The binder covers a surface of strand edges and loops on the UPF0125 protein F4X98_04180 from Gammaproteobacteria, where exposed hydrophobic side chains lie among charged ones. All structures and binding outcomes here are computed, and none has been measured.

The target's sequence: MKIELVHTDADGTRTACVDVPVGTTVADAVAVSRFAGKGAAAFAVYGRPVRHDRILEEGDRVELLSELLVDPKDARRMRAVHQGSGKETPMKRGAK

The starting design, a 68-residue minibinder: SPNELPQVFYARFRLPGSPDLFEVRGYRDNGRYLIMVTVKGRLFVAFSDELTLDRARAVAEEAEKRLQ

Folding the sequences together gives this model.
């Protein structure tokens, strides 16, 4: 059966197509693709996260998701500002 | 499906100074949370020990930096 794999990073979106046996899981399909060893943080099928052992169906499109690294120090500063009275919007960050 | 992560959180919002609509879903994942952000047709994920509106906003802010 044919499975499409999609991975997006800073360099762009890459796709691969693999032909695998019926009963192949998400993890198995990734392992035989050019994305093997990419260390995806999660997988999605049709916009929903799935476990690595999800059995795939013909024509499934698997999205390999990379982890955003949210700085705990910035999150802590946001909480401290909220303690102060809410003078600034809690969503204002970046340049200041 | 028994192989899909259960959704336990949902929020939609805009960040200050941004016209983009952020959709944030939280899922239970083996004693922690997977936070998924959808914005401008892109999907982003983060893992967290907590699932609050403040954490959802922090993840959305990081996703916004990746929108080029």
């Amino acid at each position: 059966m044919k499975i499409e794999l999609v991975h997006t990073d800073a360099d762009g979106t890459r796709t691969a197509c693999v032909d695998v046996p019926v009963g192949t899981t998400v993890a198995d399909a990734v392992a035989v693709s050019r994305f093997a060893g990419k260390g995806a943080a999660a997988f999605a099928v049709y916009g929903r996260p799935v476990r690595h052992d999800r059995i795939l169906e013909e024509g499934d499109r698997v999205e390999l998701l990379s982890e955003l690294l949210v700085d705990p120090k910035d999150a802590r500063r946001m909480r401290a500002v909220h303690q102060g009275s809410g003078k600034e919007t809690p969503m204002k960050r970046g340049a200041k | 499906s028994p192989n899909e992560l259960p959704q336990v959180f949902y929020a939609r919002f805009r960040l200050p100074g941004s016209p983009d609509l952020f959709e944030v879903r939280g899922y239970r994942d083996n004693g922690r949370y997977l936070i998924m952000v959808t914005v401008k047709g892109r999907l982003f994920v983060a893992f967290s020990d907590e699932l609050t509106l403040d954490r959802a906003r922090a993840v959305a802010e990081e996703a916004e930096k990746r929108l080029q």

Every mutation is made in the binder, and each mutant is compared with the incumbent, the best design so far.

What does P2F do to a loop proline that only grazes the target's R51? Predicted affinity is lower, and the mutant cannot be placed reliably on the target. Proline may usefully restrain this end of the chain.

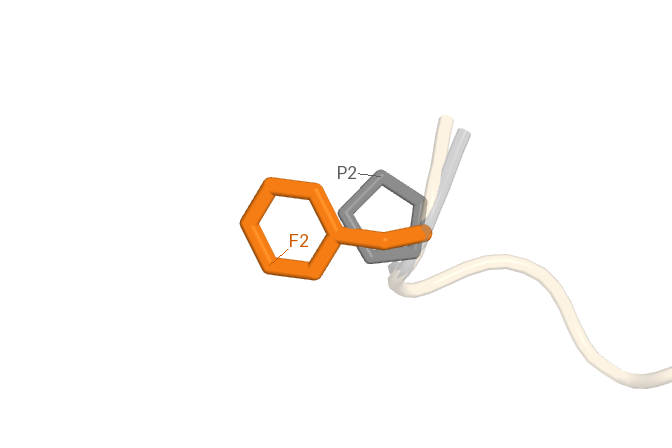
P2F is shown with the old side chain gray and the new one orange, and no target residue, blue in these close-ups, is near enough to draw. Only one of the repeated predictions is pictured each time, with dashes for its possible hydrogen bonds; only those that persist from model to model count as bonds in the text.

How does D54E fare, lengthening a first-helix aspartate that has no steady target contact? Predicted affinity stays about the same. The glutamate reaches the target's R79, but the binder shifts and its R55 leaves the target's V70, perhaps an even trade.

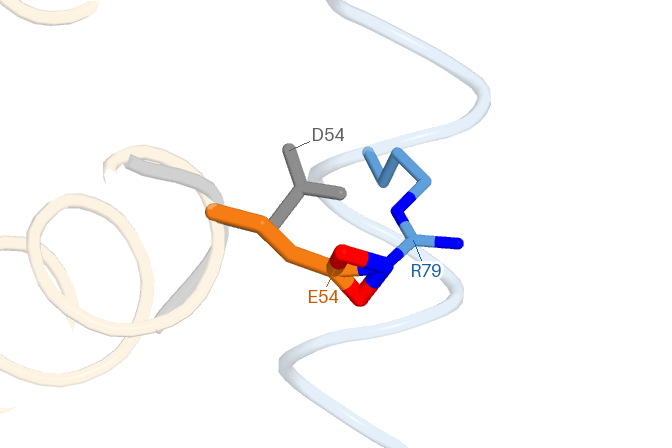
D54E is shown with the target's R79.

What follows from R57T, which shortens a helix arginine lying against the target's M91? There is little change in predicted affinity. In a shifted pose, threonine meets the target's M78, and binder R55 moves from the target's V70 to P72. These contacts seem interchangeable.

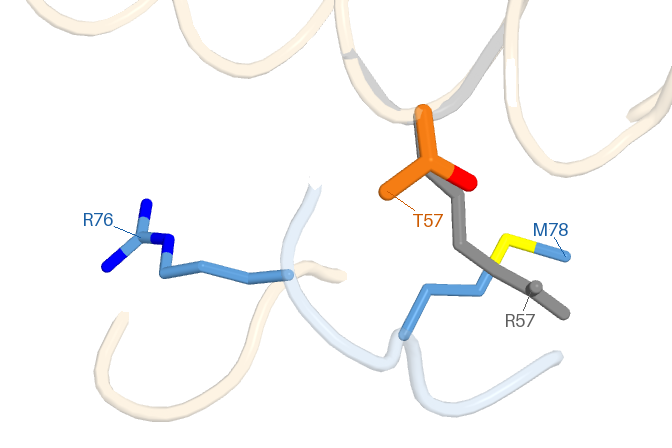
R57T is shown with the target's R76 and M78.

What about A46F, where a fourth-strand alanine brushes the target's E67 and L68? The mutant has lower predicted affinity and no dependable binding position. A ring is probably too bulky here, between binder V45 and F47, which both lie against the target.

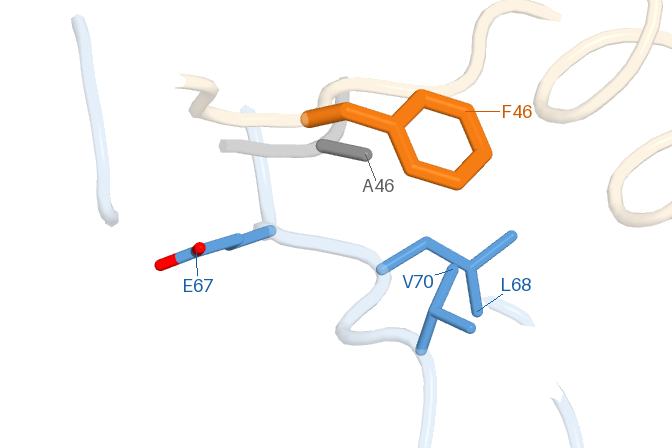
A46F is shown with the target's E67, L68 and V70.

How does R55Q affect a helix position that rests on the target's V70? Predicted affinity falls, and the docking becomes uncertain. Earlier mutants lost that contact harmlessly, so arginine's charge or length may matter in some other way.

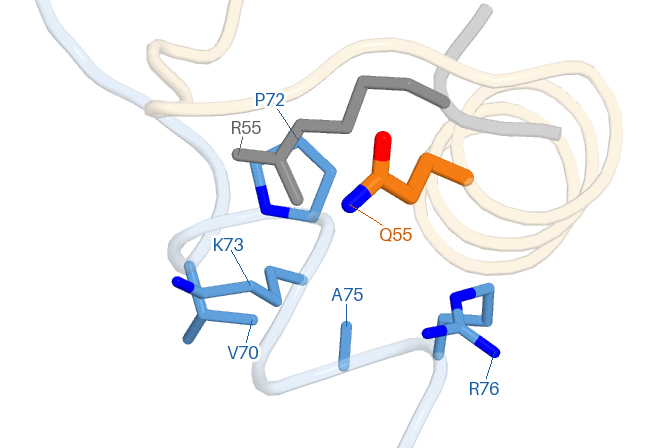
R55Q is shown with the target's V70, P72, K73, A75 and R76.

What happens with E4M+L5A+L34W? In the binder's opening loop, E4 forms salt bridges with the target's R48 and R54, and L5 touches its R51, while third-strand L34 skims its A42. Predicted affinity is essentially unchanged. The binder shifts, with M4 against the target's R48, A5 just reaching it, and W34 on the target's P49. Binder N3 loses its backbone hydrogen bond to the target's R51. New packing may offset the lost polar contacts.

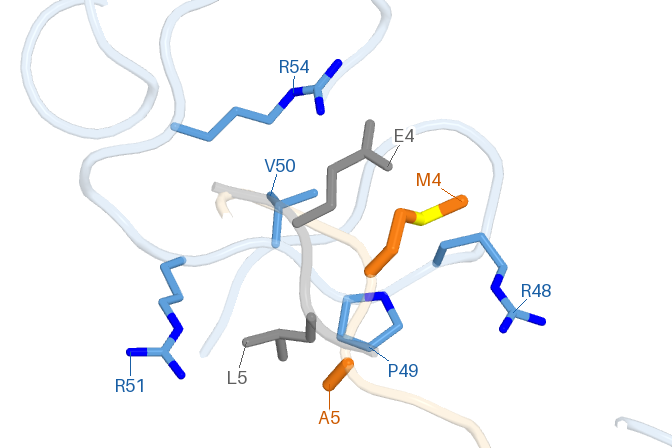
E4M and L5A are shown with the target's R48, P49, V50, R51 and R54.

What comes of R12E, a charge reversal at a first-strand position with no steady target contact? Predicted affinity is higher, and this mutant becomes the incumbent. The glutamate finds no steady partner either, and binder R55 and V59 slip off the target's V70. The contacts do not explain the gain, though removing a positive charge near the target's basic tail could help.

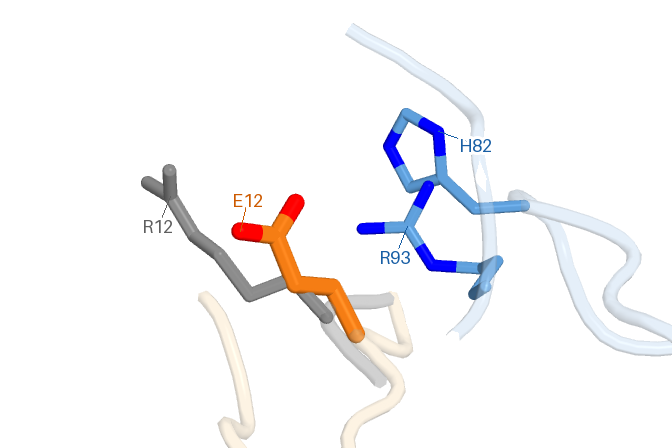
R12E is shown with the target's H82 and R93.

And Y10R, on the same strand, where the tyrosine has no lasting hold on the target? Here predicted affinity is lower. Arginine gains no contact, and in the shifted pose binder E4 loses its salt bridge to the target's R54 while binder E62 leaves the target's V70. Added positive charge may be unwelcome.

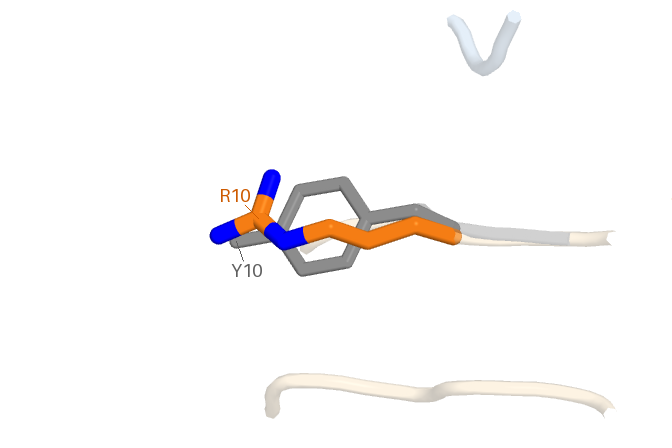
Y10R is shown with no target residue close enough to draw.

How does R14F turn out, replacing a loop arginine that makes no consistent target contact? It lowers predicted affinity. The ring finds no partner, although the binder moves and its R55 regains the target's V70. The contacts leave this result unexplained.

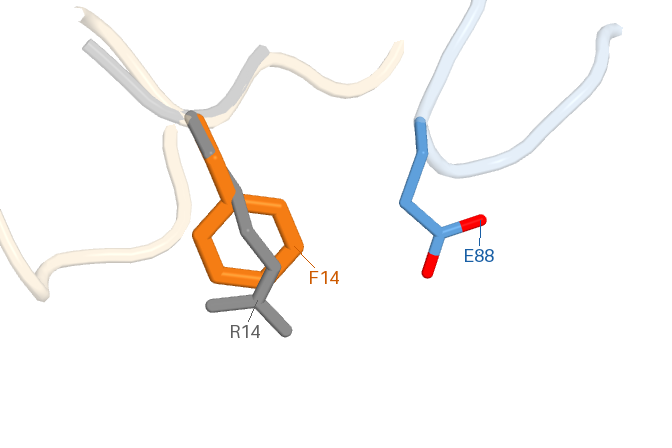
R14F is shown with the target's E88.

What is the effect of L5F+D54K+V59T? Loop residue L5 now touches the target's P49 and R51, while in the helix D54 has no steady partner and V59 grazes the target's L68 and V70. Predicted affinity is much higher, and all three mutations carry forward.

F5 spans the target's P49, V50 and R51, T59 settles on its V70, and K54 remains free. As the binder shifts, its L43 gains the target's G47, while N3 loses its backbone hydrogen bond and E4 its salt bridges. Broader packing plausibly outweighs those losses, but this mutant alone cannot apportion the credit.

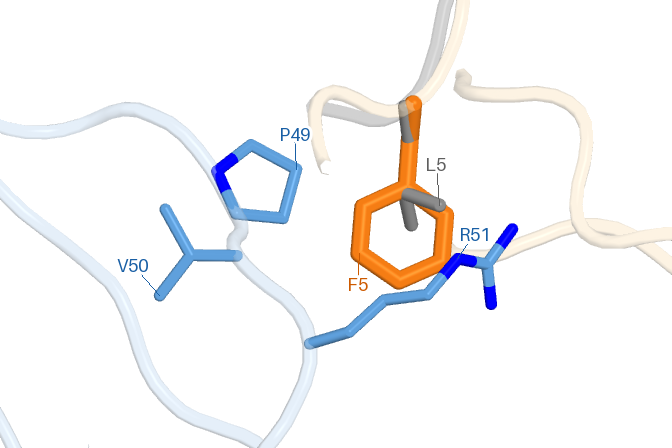
L5F is shown with the target's P49, V50 and R51.

What does E12P make of the strand glutamate, still without a steady target partner? Predicted affinity holds level, so the incumbent keeps E12. The pose moves, and proline makes no lasting contact either. This suggests that the earlier gain owed more to removing arginine than to adding glutamate.

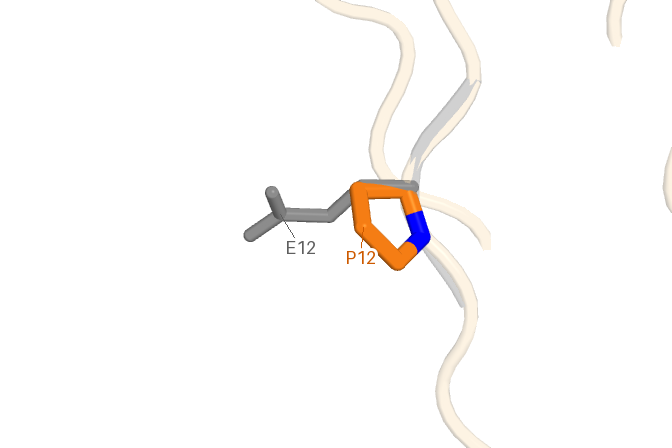
E12P is shown with no target residue close enough to draw.

How is A63E received, at a helix alanine in light contact with the target's L68? Predicted affinity drops sharply, and no trustworthy arrangement emerges. A larger, charged side chain probably fits poorly beside that leucine, which binder F44, E62 and R66 also touch.

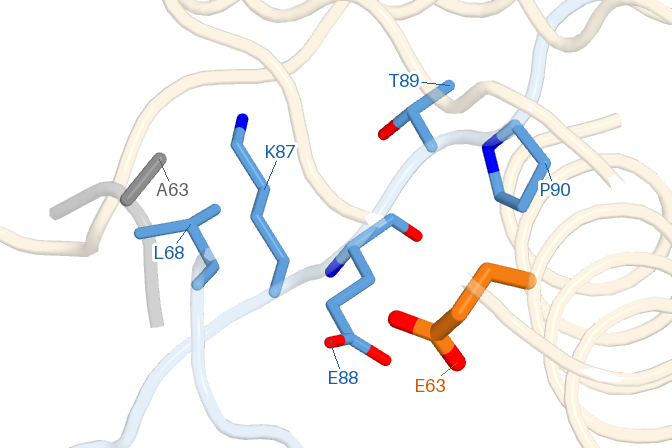
A63E is shown with the target's L68, K87, E88, T89 and P90.

What if F5L returns leucine to the position covering the target's P49, V50 and R51? The result is much lower predicted affinity. Leucine keeps P49 and R51 but misses V50, and binder L43 and T59 lose the target's G47 and V70. Backbone hydrogen bonds from binder L5 and N3 to the target's loop do not compensate. This reversal isolates phenylalanine as important in the incumbent, probably because its broad ring sets the pose.

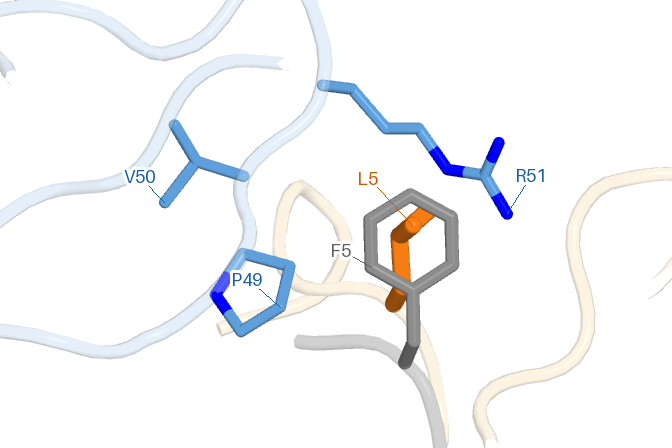
F5L is shown with the target's P49, V50 and R51.

Where does R25N+A46V+R55E lead? Second-strand R25 sits near the target's like-charged R48, A46 brushes the target's L68 and V70, and R55 rests on that V70. Predicted affinity is far lower. V46 meets the target's L68, but N25 and E55 have no steady partners, and the shift takes binder T59 off the target's V70. Earlier mutants make positions 46 and 55 both suspects, though neither is isolated here.

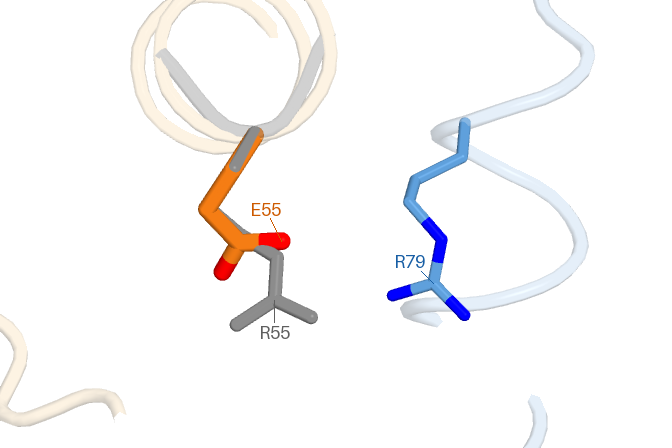
R55E is shown with the target's R79.

What does F47Y bring to a fourth-strand ring lying against the target's A41 and E67? Predicted affinity goes down. Tyrosine stays on A41 and hydrogen-bonds to its backbone but loses E67, while binder L34 gains the target's A42. The new bond may not repay the cost of taking the hydroxyl out of water.

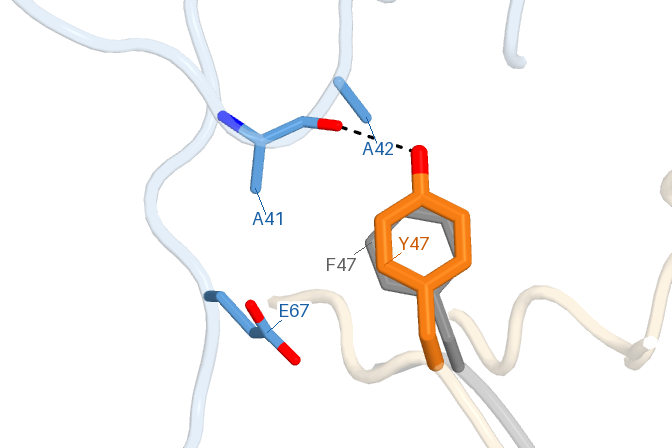
F47Y is shown with the target's A41, A42 and E67.

How does R42Y play out, on the same strand, where arginine just reaches the target's T8? Predicted affinity suffers a large fall. Tyrosine lies more closely against T8, and the binder shifts. A rigid ring may disturb the neighboring strand pairing, though the contacts do not establish this.

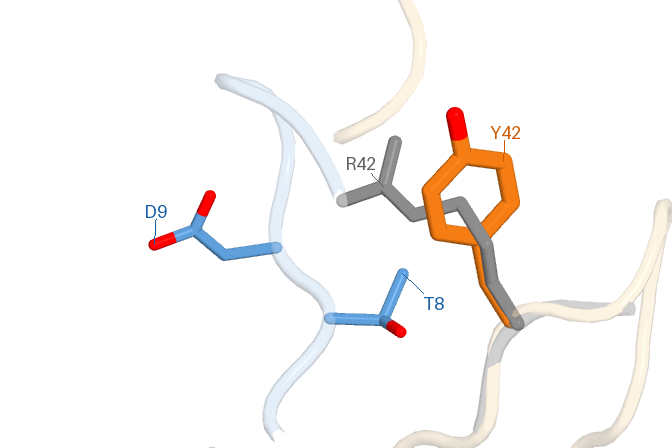
R42Y is shown with the target's T8 and D9.

What about L53D, putting an acid in place of a helix leucine with no steady target contact? Predicted affinity is higher, making this mutant the incumbent. Aspartate touches the target's M91 and forms a salt bridge with its R93. In the adjusted pose, binder Q7 and Y10 hydrogen-bond with the target's K96 and R93, respectively, and Y10 also lies against K96. The negative charge probably helps draw in this basic tail.

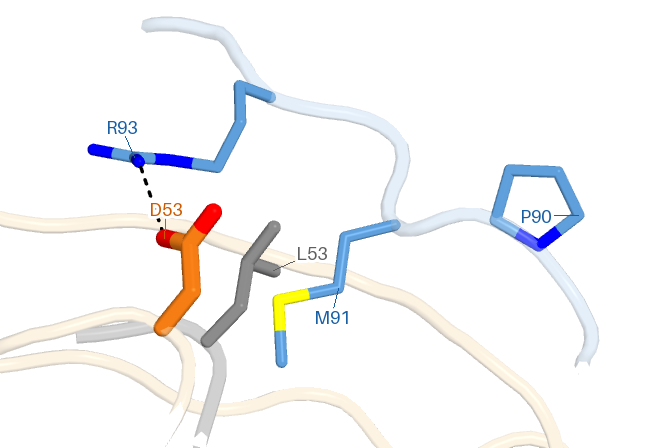
L53D is shown with the target's P90, M91 and R93.

That mutant is the best overall. It carries L5F+R12E+L53D+D54K+V59T, with a confidently modelled interface and much higher predicted affinity than the start.

Its sequence: SPNEFPQVFYAEFRLPGSPDLFEVRGYRDNGRYLIMVTVKGRLFVAFSDELTDKRARATAEEAEKRLQ

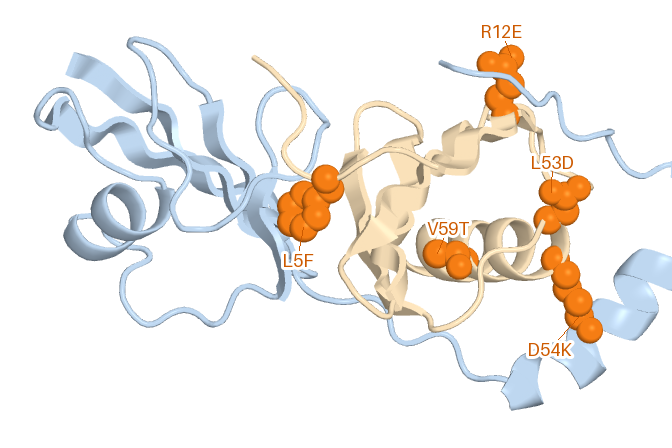
The final complex has the target in pale blue and the binder in pale orange, with side chains that differ from the start as orange spheres.

The predictions favor a binder that holds three parts of this target. On the target's P49 to R51 loop, they favor a broad aromatic side chain at binder position 5, with binder Y27, L34 and M36 also against P49.

Along the target's L65 to V70 stretch, binder V45 pairs backbones with L68, flanked by hydrophobic L43, F44 and F47, while binder T59, E62 and R66 add packing from the helix. Here the predictions prefer small residues at binder positions 46 and 63, phenylalanine over tyrosine at 47, and the original arginines at 42 and 55.

At the target's basic tail, they favor acidic partners. In the final model, binder D53 pairs with the target's R93, binder E12 and E23 pair with its K96, and binder A11 and F13 lie against its M91. The changes to avoid, by these predictions, are arginine at binder positions 10 and 12, phenylalanine at 2 and 14, and extra bulk or charge crowded against the target's L68.